Biochemist: How does a small protein grip a helix that mixes greasy side chains with polar ones, without burying a charge or leaving a gap? That is the problem at this site on a putative glucose-6-phosphate 1-epimerase from Planctomycetota.

The target: MIGRSSHFFLASFMQSILDQLALKFSLPGLRFELGRGRLVKAVVETDLAEGEIYLYGAHLTHFQPAGEAGVLWMSDESVFEVGKPIRGGVPICFPWFGPHPTDPAAPLHGDARIRHWDLEAAEIDGDGVVILTLATSIDDFTLTYQVTFGRSLAILFRVELSKHANGSVSFEEALHTYCSVQDIQQALIEGLESASYADKVDGMKRKPATDESIHFTGECDRIYFTAAADCILHDTAMRRSIKIRKSNSQCTVVWNPWIDKSVAMRDFGDDEWQSMVCIETANVAPHSIELKPGGSHVMTAEISVVS

The starting minibinder: MTLKEIKEKAKNASNKSEIREVLKEFVEYLKENGFDSSILESEYVQEFSFDYLSYGLKDHIDEVEEFEEEEEE

Predicted complex (target, then binder):
Amino acid sequence: MIGRSSHFFLASFMQSILDQLALKFSLPGLRFELGRGRLVKAVVETDLAEGEIYLYGAHLTHFQPAGEAGVLWMSDESVFEVGKPIRGGVPICFPWFGPHPTDPAAPLHGDARIRHWDLEAAEIDGDGVVILTLATSIDDFTLTYQVTFGRSLAILFRVELSKHANGSVSFEEALHTYCSVQDIQQALIEGLESASYADKVDGMKRKPATDESIHFTGECDRIYFTAAADCILHDTAMRRSIKIRKSNSQCTVVWNPWIDKSVAMRDFGDDEWQSMVCIETANVAPHSIELKPGGSHVMTAEISVVS
Amino acid sequence: MTLKEIKEKAKNASNKSEIREVLKEFVEYLKENGFDSSILESEYVQEFSFDYLSYGLKDHIDEVEEFEEEEEE
Repeated sequence: MIGRSSHFFLASFMQSILDQLALKFSLPGLRFELGRGRLVKAVVETDLAEGEIYLYGAHLTHFQPAGEAGVLWMSDESVFEVGKPIRGGVPICFPWFGPHPTDPAAPLHGDARIRHWDLEAAEIDGDGVVILTLATSIDDFTLTYQVTFGRSLAILFRVELSKHANGSVSFEEALHTYCSVQDIQQALIEGLESASYADKVDGMKRKPATDESIHFTGECDRIYFTAAADCILHDTAMRRSIKIRKSNSQCTVVWNPWIDKSVAMRDFGDDEWQSMVCIETANVAPHSIELKPGGSHVMTAEISVVS
Repeated sequence: MTLKEIKEKAKNASNKSEIREVLKEFVEYLKENGFDSSILESEYVQEFSFDYLSYGLKDHIDEVEEFEEEEEE
């Protein structure tokens, strides 16, 4: 059997995929590349912003509005490999959050972030805002993920249950946003003061509202029960703030792994906890979403830099 | 199965199930004829939609066909 170069044919096939995307979705400020792990990504570069989204998991990895530092955080140790989640950016957790309720072999945070999504539409509006629409299916659900790269990053996550489903189905969802901060120990989170929360670090105990902004002195893993629209991360060391405005979400999750959990995670650098915090837009138990056959639900998040 | 037959099946495929069968047949052809098939066997490629698979397979089949014709000279 005569051996033939794999480099030549590998490049050709993947280049055909990139060529198809470029032909179908020709817009100023939009291009397609092989990113890390040779996974396909869309790259947005406009006068308003820079951004990146991988088709694998519909995974946002970069957003940088013009004149600002990047907003999203990525682990330098992240794995980019089919079947494994990307660490950072905005992972989509669906249809369950955390461990699967009955199957210990199932992946954490569901299947959405470890499967391929198709790019179905790309548009640019009169203000130069690029809008990308990705879609996939999981079980009887159709998922649509629309991302708007403008002066802010706007995310719309739509879940639809097939009209042919055998009854109502419940799901959990989260946009697992990793925010970049210069120094987590100087950061504050405003907007959650009046919400009670479940404390995962303390045995999932339900705790009352603190009436104080959140600051970090150790591991934090809290599910705040609130539909309040605005949550503001004050990056005191960088002298900026990141606002997350949400809709149709009953939960905001705040997570920083701190020292011990960071060391335990292979896809997370031992010291990287200092430069990130997750502020997640979610509907998780007991606030899961139930759909009837043919029903749909839309959850949104808008991420912006504010003074 | 000949490369020409595989090419014709790729042209006639109209859904994901049909194009995945073409993918399987093309991978077998590549292995039998000494080409590397590893990218096409990956789970990443297997998850591509009909449009992506159809476009990529047609182009790659054409490239292999051209390579084999040049070797005959």

Structural biologist: The binder lies along the target's N-terminal helix, which presents Phe9, Phe13 and Ile17, and reaches nearby loops and strands. Every structure and outcome here is a computed prediction, and no affinity is measured.

Biochemist: The first round mutates the binder's Glu47 to Thr and Phe67 to Met. Glu47 grazes target Arg115 and His116, while Phe67 rests on Arg4 and Phe9.

Structural biologist: Predicted affinity holds level, so the start remains the running best. Thr47 meets target His116 and Met67 covers Gly3 and Phe9, apparently an even trade.

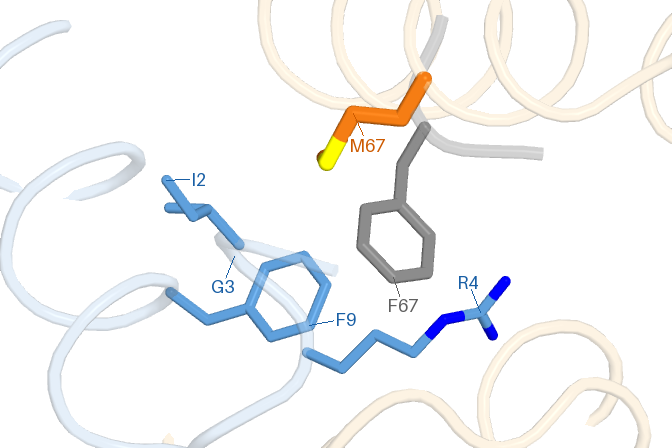
Phe67 to Met near Ile2, Gly3, Arg4 and Phe9, with the old side chain gray, the new one orange and target residues blue. Each close-up shows one of several predicted models, with close polar atoms joined by dashes; the text follows the consensus of the predictions, so the two can differ.

Biochemist: What about Asp36 to Glu with Asp51 to Gln? Asp36 brushes target Arg4 and Ser6, and Asp51's backbone hydrogen-bonds to Gln20.

Structural biologist: Predicted binding is about unchanged, and neither is kept. Glu36 reaches target Ser5 and Leu10 and makes a backbone bond with Arg4, but Gln51 loses the Gln20 bond, which may offset that.

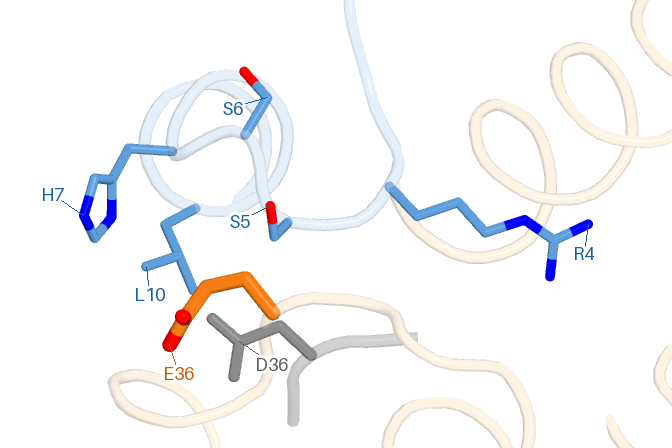
Asp36 to Glu beside target Arg4, Ser5, Ser6 and Leu10.

Biochemist: Now the same loop residue, Asp36, goes to Pro, and Gly56 to Ala. The glycine only skims target Phe13, Ser16 and Ile17.

Structural biologist: Predicted affinity rises, making this the running best. Pro36 sits against target Ser5 and Leu10, and Ala56 against Phe13 and Ile17. Proline may stiffen the loop while alanine fills a gap and steadies its helix, though their contributions cannot be separated.

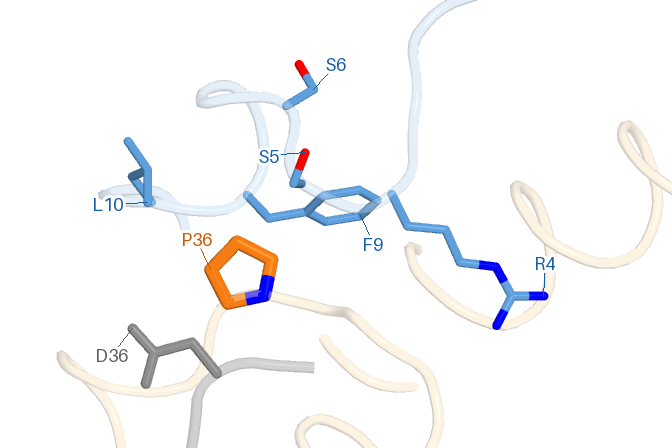
Asp36 to Pro near target Ser5, Ser6 and Leu10.

Biochemist: Next come Tyr44 to His and Leu57 to Gln. Tyr44 contacts target Leu39, Val40 and Val82 and hydrogen-bonds to Val40's backbone; Leu57 touches Phe13.

Structural biologist: Predicted affinity falls sharply, with no reliable placement of the binder. Both mutations probably remove useful nonpolar surface, and histidine may be too short for that hydrogen bond.

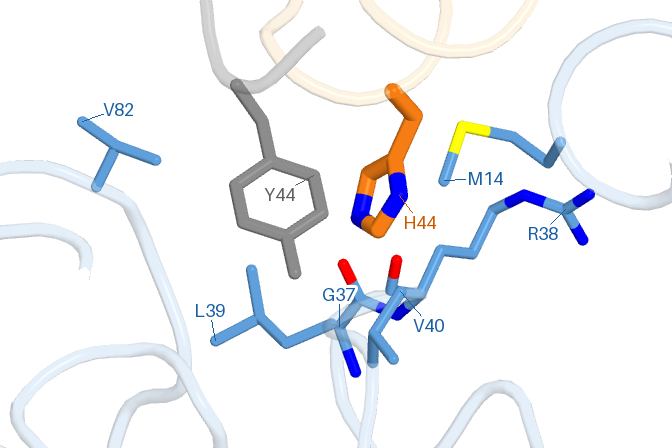
Tyr44 to His, overlaid on the earlier pose, near target Leu39, Val40 and Val82.

Biochemist: And Ser49 to Leu with Val64 to Tyr? Ser49 hardly reaches target Asp118, and Val64 leans on Phe9.

Structural biologist: That pair is predicted to diminish binding greatly, leaving the pose uncertain. Tyrosine may be too large beside target Phe9, or leucine may disturb the binder's loop.

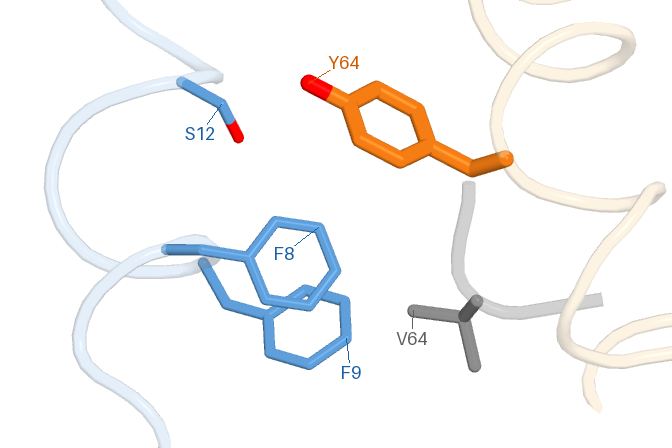
Val64 to Tyr, overlaid on the earlier pose, near target Phe8, Phe9 and Ser12.

Biochemist: Consider His60 to Trp and Glu71 to Gln. His60 lies against target Phe9 and Phe13, and Glu71 forms a salt bridge with Arg4.

Structural biologist: Predicted affinity falls steeply, and no convincing complex emerges. Tryptophan could crowd the two rings, while neutral glutamine cannot pair charges with arginine.

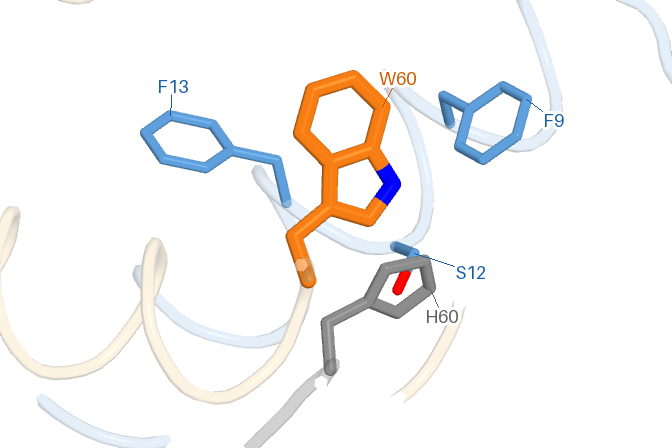
His60 to Trp beside target Phe9, Ser12 and Phe13.

Biochemist: What happens with Leu53 to Pro and Leu57 to Arg? Both face target Phe13, Leu53 only glancingly.

Structural biologist: The result is a large fall in predicted affinity, without a dependable pose. Proline likely disrupts the binder's helix, and arginine brings charge to a greasy surface.

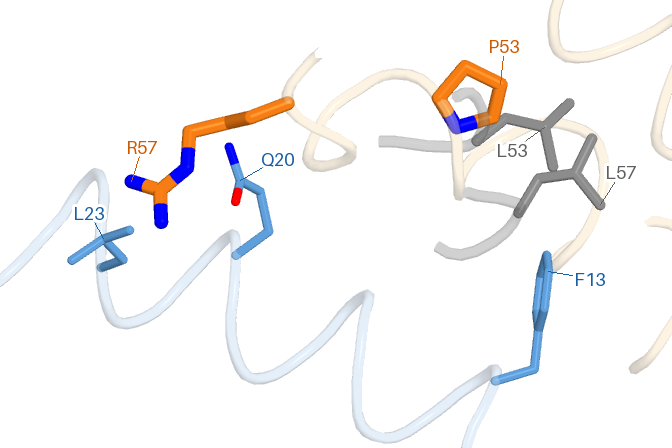
Leu57 to Arg and Leu53 to Pro, overlaid on the earlier pose, with target Phe13, Gln20 and Leu23.

Biochemist: This round has Phe48 to His and Glu71 to Tyr. Phe48 nestles among target Ile17, Val40 and His116, and Glu71 pairs with Arg4.

Structural biologist: Again predicted affinity falls far, and the docking is unresolved. Histidine is probably too polar for that pocket, and tyrosine gives up the salt bridge.

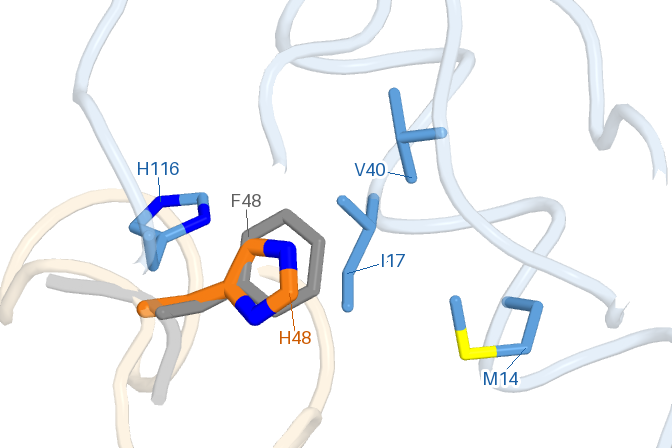
Phe48 to His among target Met14, Ile17, Val40 and His116.

Biochemist: How about Leu40 to Arg and Leu57 to Phe? Both binder leucines press on target Phe13.

Structural biologist: They are predicted to diminish binding severely, with no trustworthy arrangement. Arginine may bury a charge, and phenylalanine, although greasy, may be the wrong shape. All three replacements of Leu57 fare badly, but each has a companion mutation.

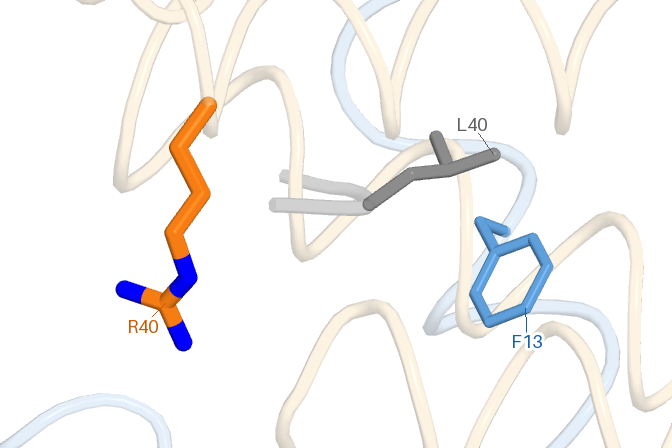
Leu40 to Arg, overlaid on the earlier pose, beside target Phe13.

Biochemist: Then Leu53 to Trp and Phe67 to Trp. Leu53 grazes target Phe13, while Phe67 now covers Ile2, Gly3, Arg4 and Phe9.

Structural biologist: Predicted affinity falls heavily, and the binder finds no clear seat. Methionine is tolerated at 67 in the first round, so excess bulk at either position is a plausible cause.

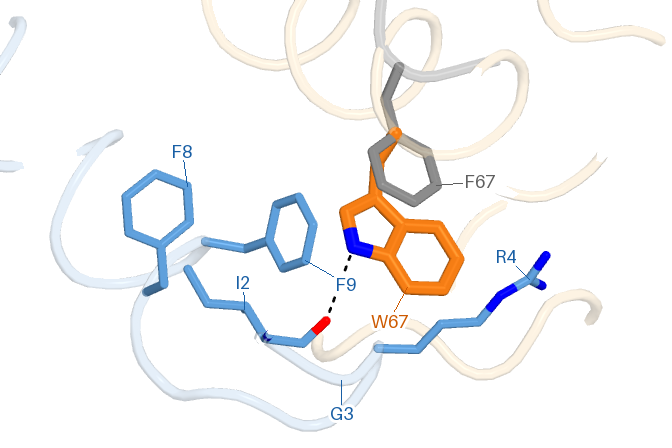
Phe67 to Trp near target Ile2, Gly3, Arg4 and Phe9.

Biochemist: What of Tyr52 to Leu and His60 to Thr? Tyr52 contacts target Gln20 and Leu21, and His60 contacts Phe9 and Phe13.

Structural biologist: This is predicted to boost binding and becomes the running best. Leu52 keeps both contacts and adds target Ile17, Thr60 only brushes the rings, and binder Asp51 gains a salt bridge with target Lys24. Smaller side chains may let the helices settle together.

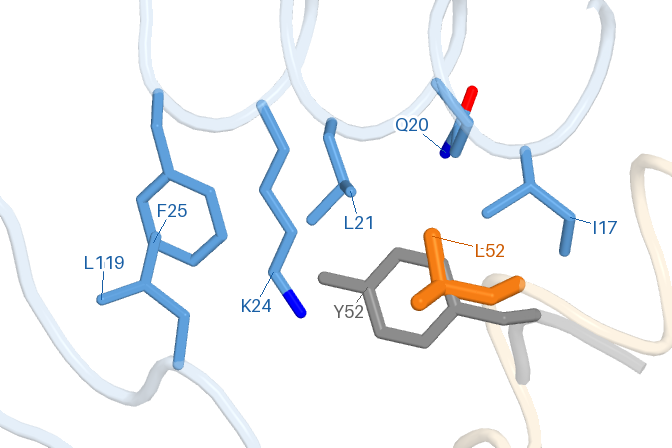
Tyr52 to Leu near target Ile17, Gln20, Leu21 and Lys24.

Biochemist: Next, Leu52 to His and Glu71 to Lys. These residues engage target Ile17, Gln20 and Leu21, and Arg4, respectively.

Structural biologist: Down goes predicted affinity, by a lot, and the pose is indeterminate. Histidine likely suits the greasy patch poorly, and lysine should repel arginine. Every replacement of Glu71 accompanies a large fall, though none is made alone.

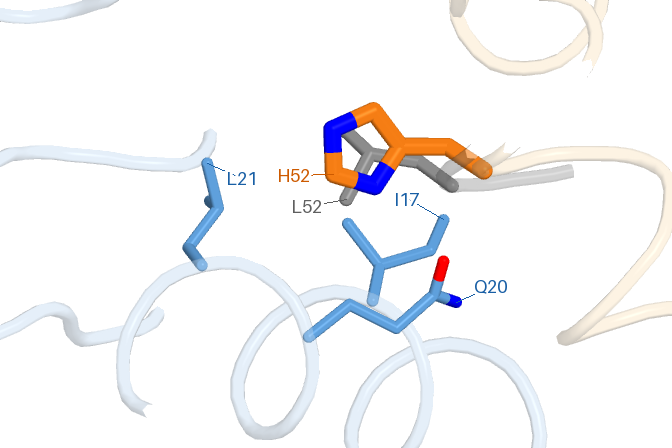
Leu52 to His beside target Ile17, Gln20 and Leu21.

Biochemist: And Tyr55 to Phe with Glu63 to Leu? Tyr55 lies over target Ser16 and Gln20, and Glu63 hydrogen-bonds to Ser12.

Structural biologist: Predicted affinity rises, and both join the running best. Phe55 keeps the same contacts, so the hydroxyl looks dispensable. Leu63 exchanges the hydrogen bond for contact with target Phe9, which binder Thr60 now also meets. Better burial of that ring may explain the gain.

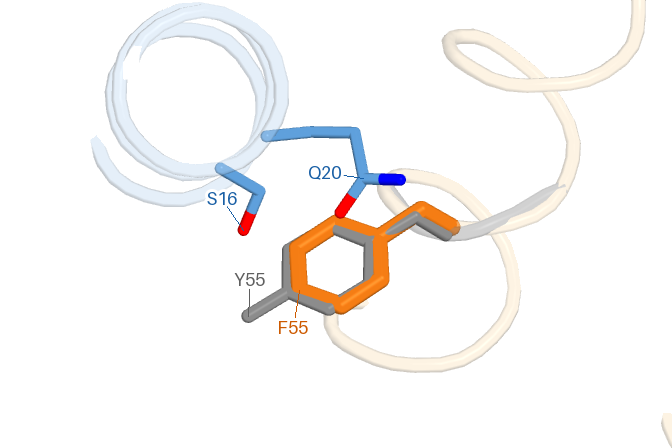
Tyr55 to Phe over target Ser16 and Gln20.

Biochemist: Now Val27 to Ala and Asp59 to Lys. Val27 has no consistent contact with the target, and Asp59 hydrogen-bonds to target Ser16.

Structural biologist: The pair is predicted to boost binding, so it carries forward. Ala27 stays off the interface, Lys59 scarcely reaches Ser16, and binder Pro36 gains contact with target Leu10. These contacts do not really explain the rise.

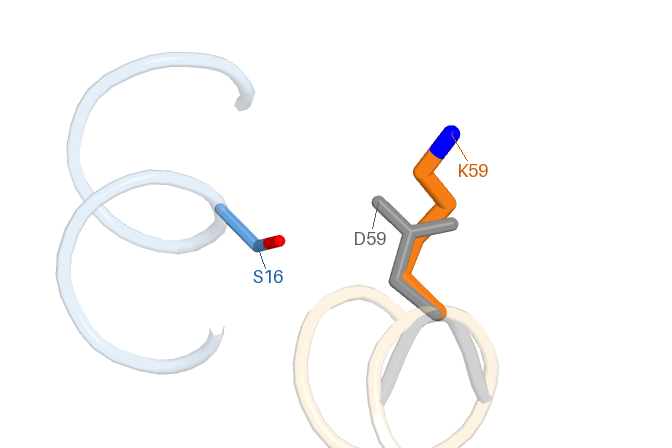
Asp59 to Lys beside target Ser16.

Biochemist: What about Phe55 to Trp and Glu68 to Met? Phe55 covers target Ser16 and Gln20, and Glu68 has a salt bridge with Arg4.

Structural biologist: Predicted affinity falls, and the running best stands. Trp55 keeps those contacts and adds a hydrogen bond to Ser16's backbone, while Met68 merely rests against Arg4. The lost charge pair may outweigh the new bond.

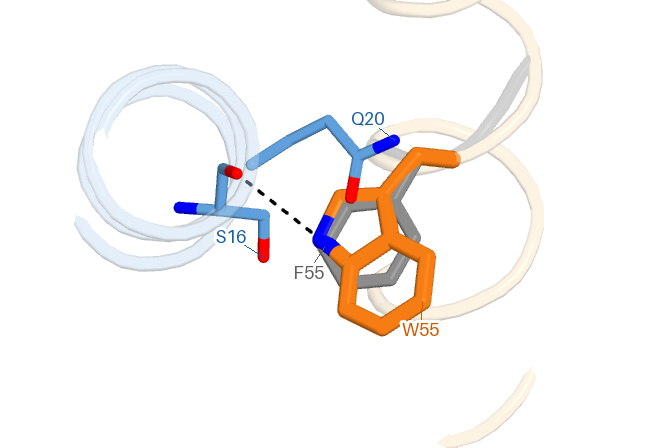
Phe55 to Trp over target Ser16 and Gln20.

Biochemist: Take Pro36 to Gln and Asp51 to Trp. Pro36 touches target Ser5, Ser6, His7 and Leu10, and Asp51 pairs with Lys24.

Structural biologist: Predicted affinity falls drastically, with no credible pose. The loop may loosen and the salt bridge cannot form. Since earlier designs dock with neither proline nor that bridge, tryptophan's bulk is also a suspect.

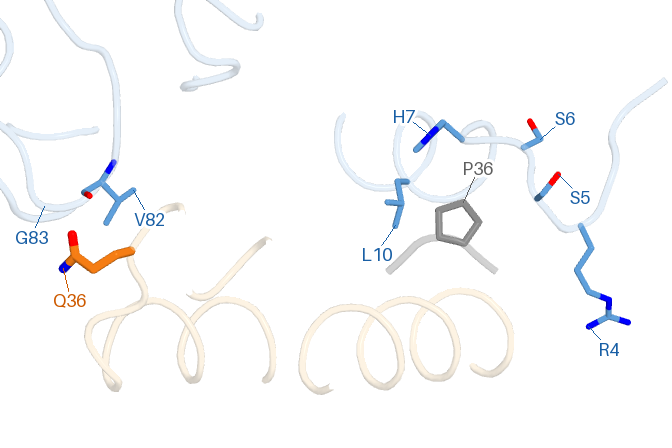
Pro36 to Gln, overlaid on the earlier pose, near target Ser5, Ser6, His7 and Leu10.

Biochemist: Which design comes out best overall?

Structural biologist: The one carrying Ala27, Pro36, Leu52, Phe55, Ala56, Lys59, Thr60 and Leu63. Its predicted affinity is far above the start's, and its modelled interface is confident.

Its sequence: MTLKEIKEKAKNASNKSEIREVLKEFAEYLKENGFPSSILESEYVQEFSFDLLSFALKKTIDLVEEFEEEEEE

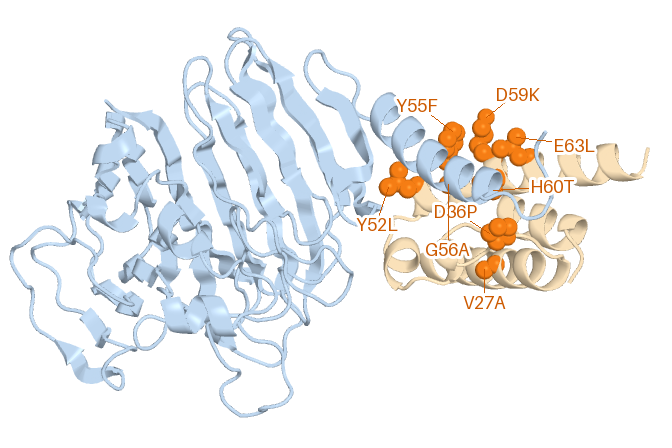
The final complex, with the target pale blue, the binder pale orange and side chains that differ from the start as orange spheres.

Biochemist: So what does this target want from a binder?

Structural biologist: The predictions favor close-fitting, largely nonpolar cover for its helix. Binder Leu40, Val45, Ala56 and Leu57 surround target Phe13; Phe35, Leu63, Val64 and Phe67 surround target Phe9; and compact Thr60 touches both. Binder Pro36 meets target Leu10, Leu52 meets Ile17 and Leu21, and Phe55 covers Ser16 and Gln20. Aromatic Tyr44 and Phe48 reach target Val40, the tyrosine bonding to its backbone. At the ends, the predictions favor acids: binder Glu68 and Glu71 for target Arg4, and Asp51 for Lys24.

Because the mutations come in pairs, individual preferences remain inferences. Still, the predictions argue against oversized rings beside target Phe9 and Phe13, polar or charged groups in the greasy contacts, proline within the binder's long helix, and removing the acids that face Arg4.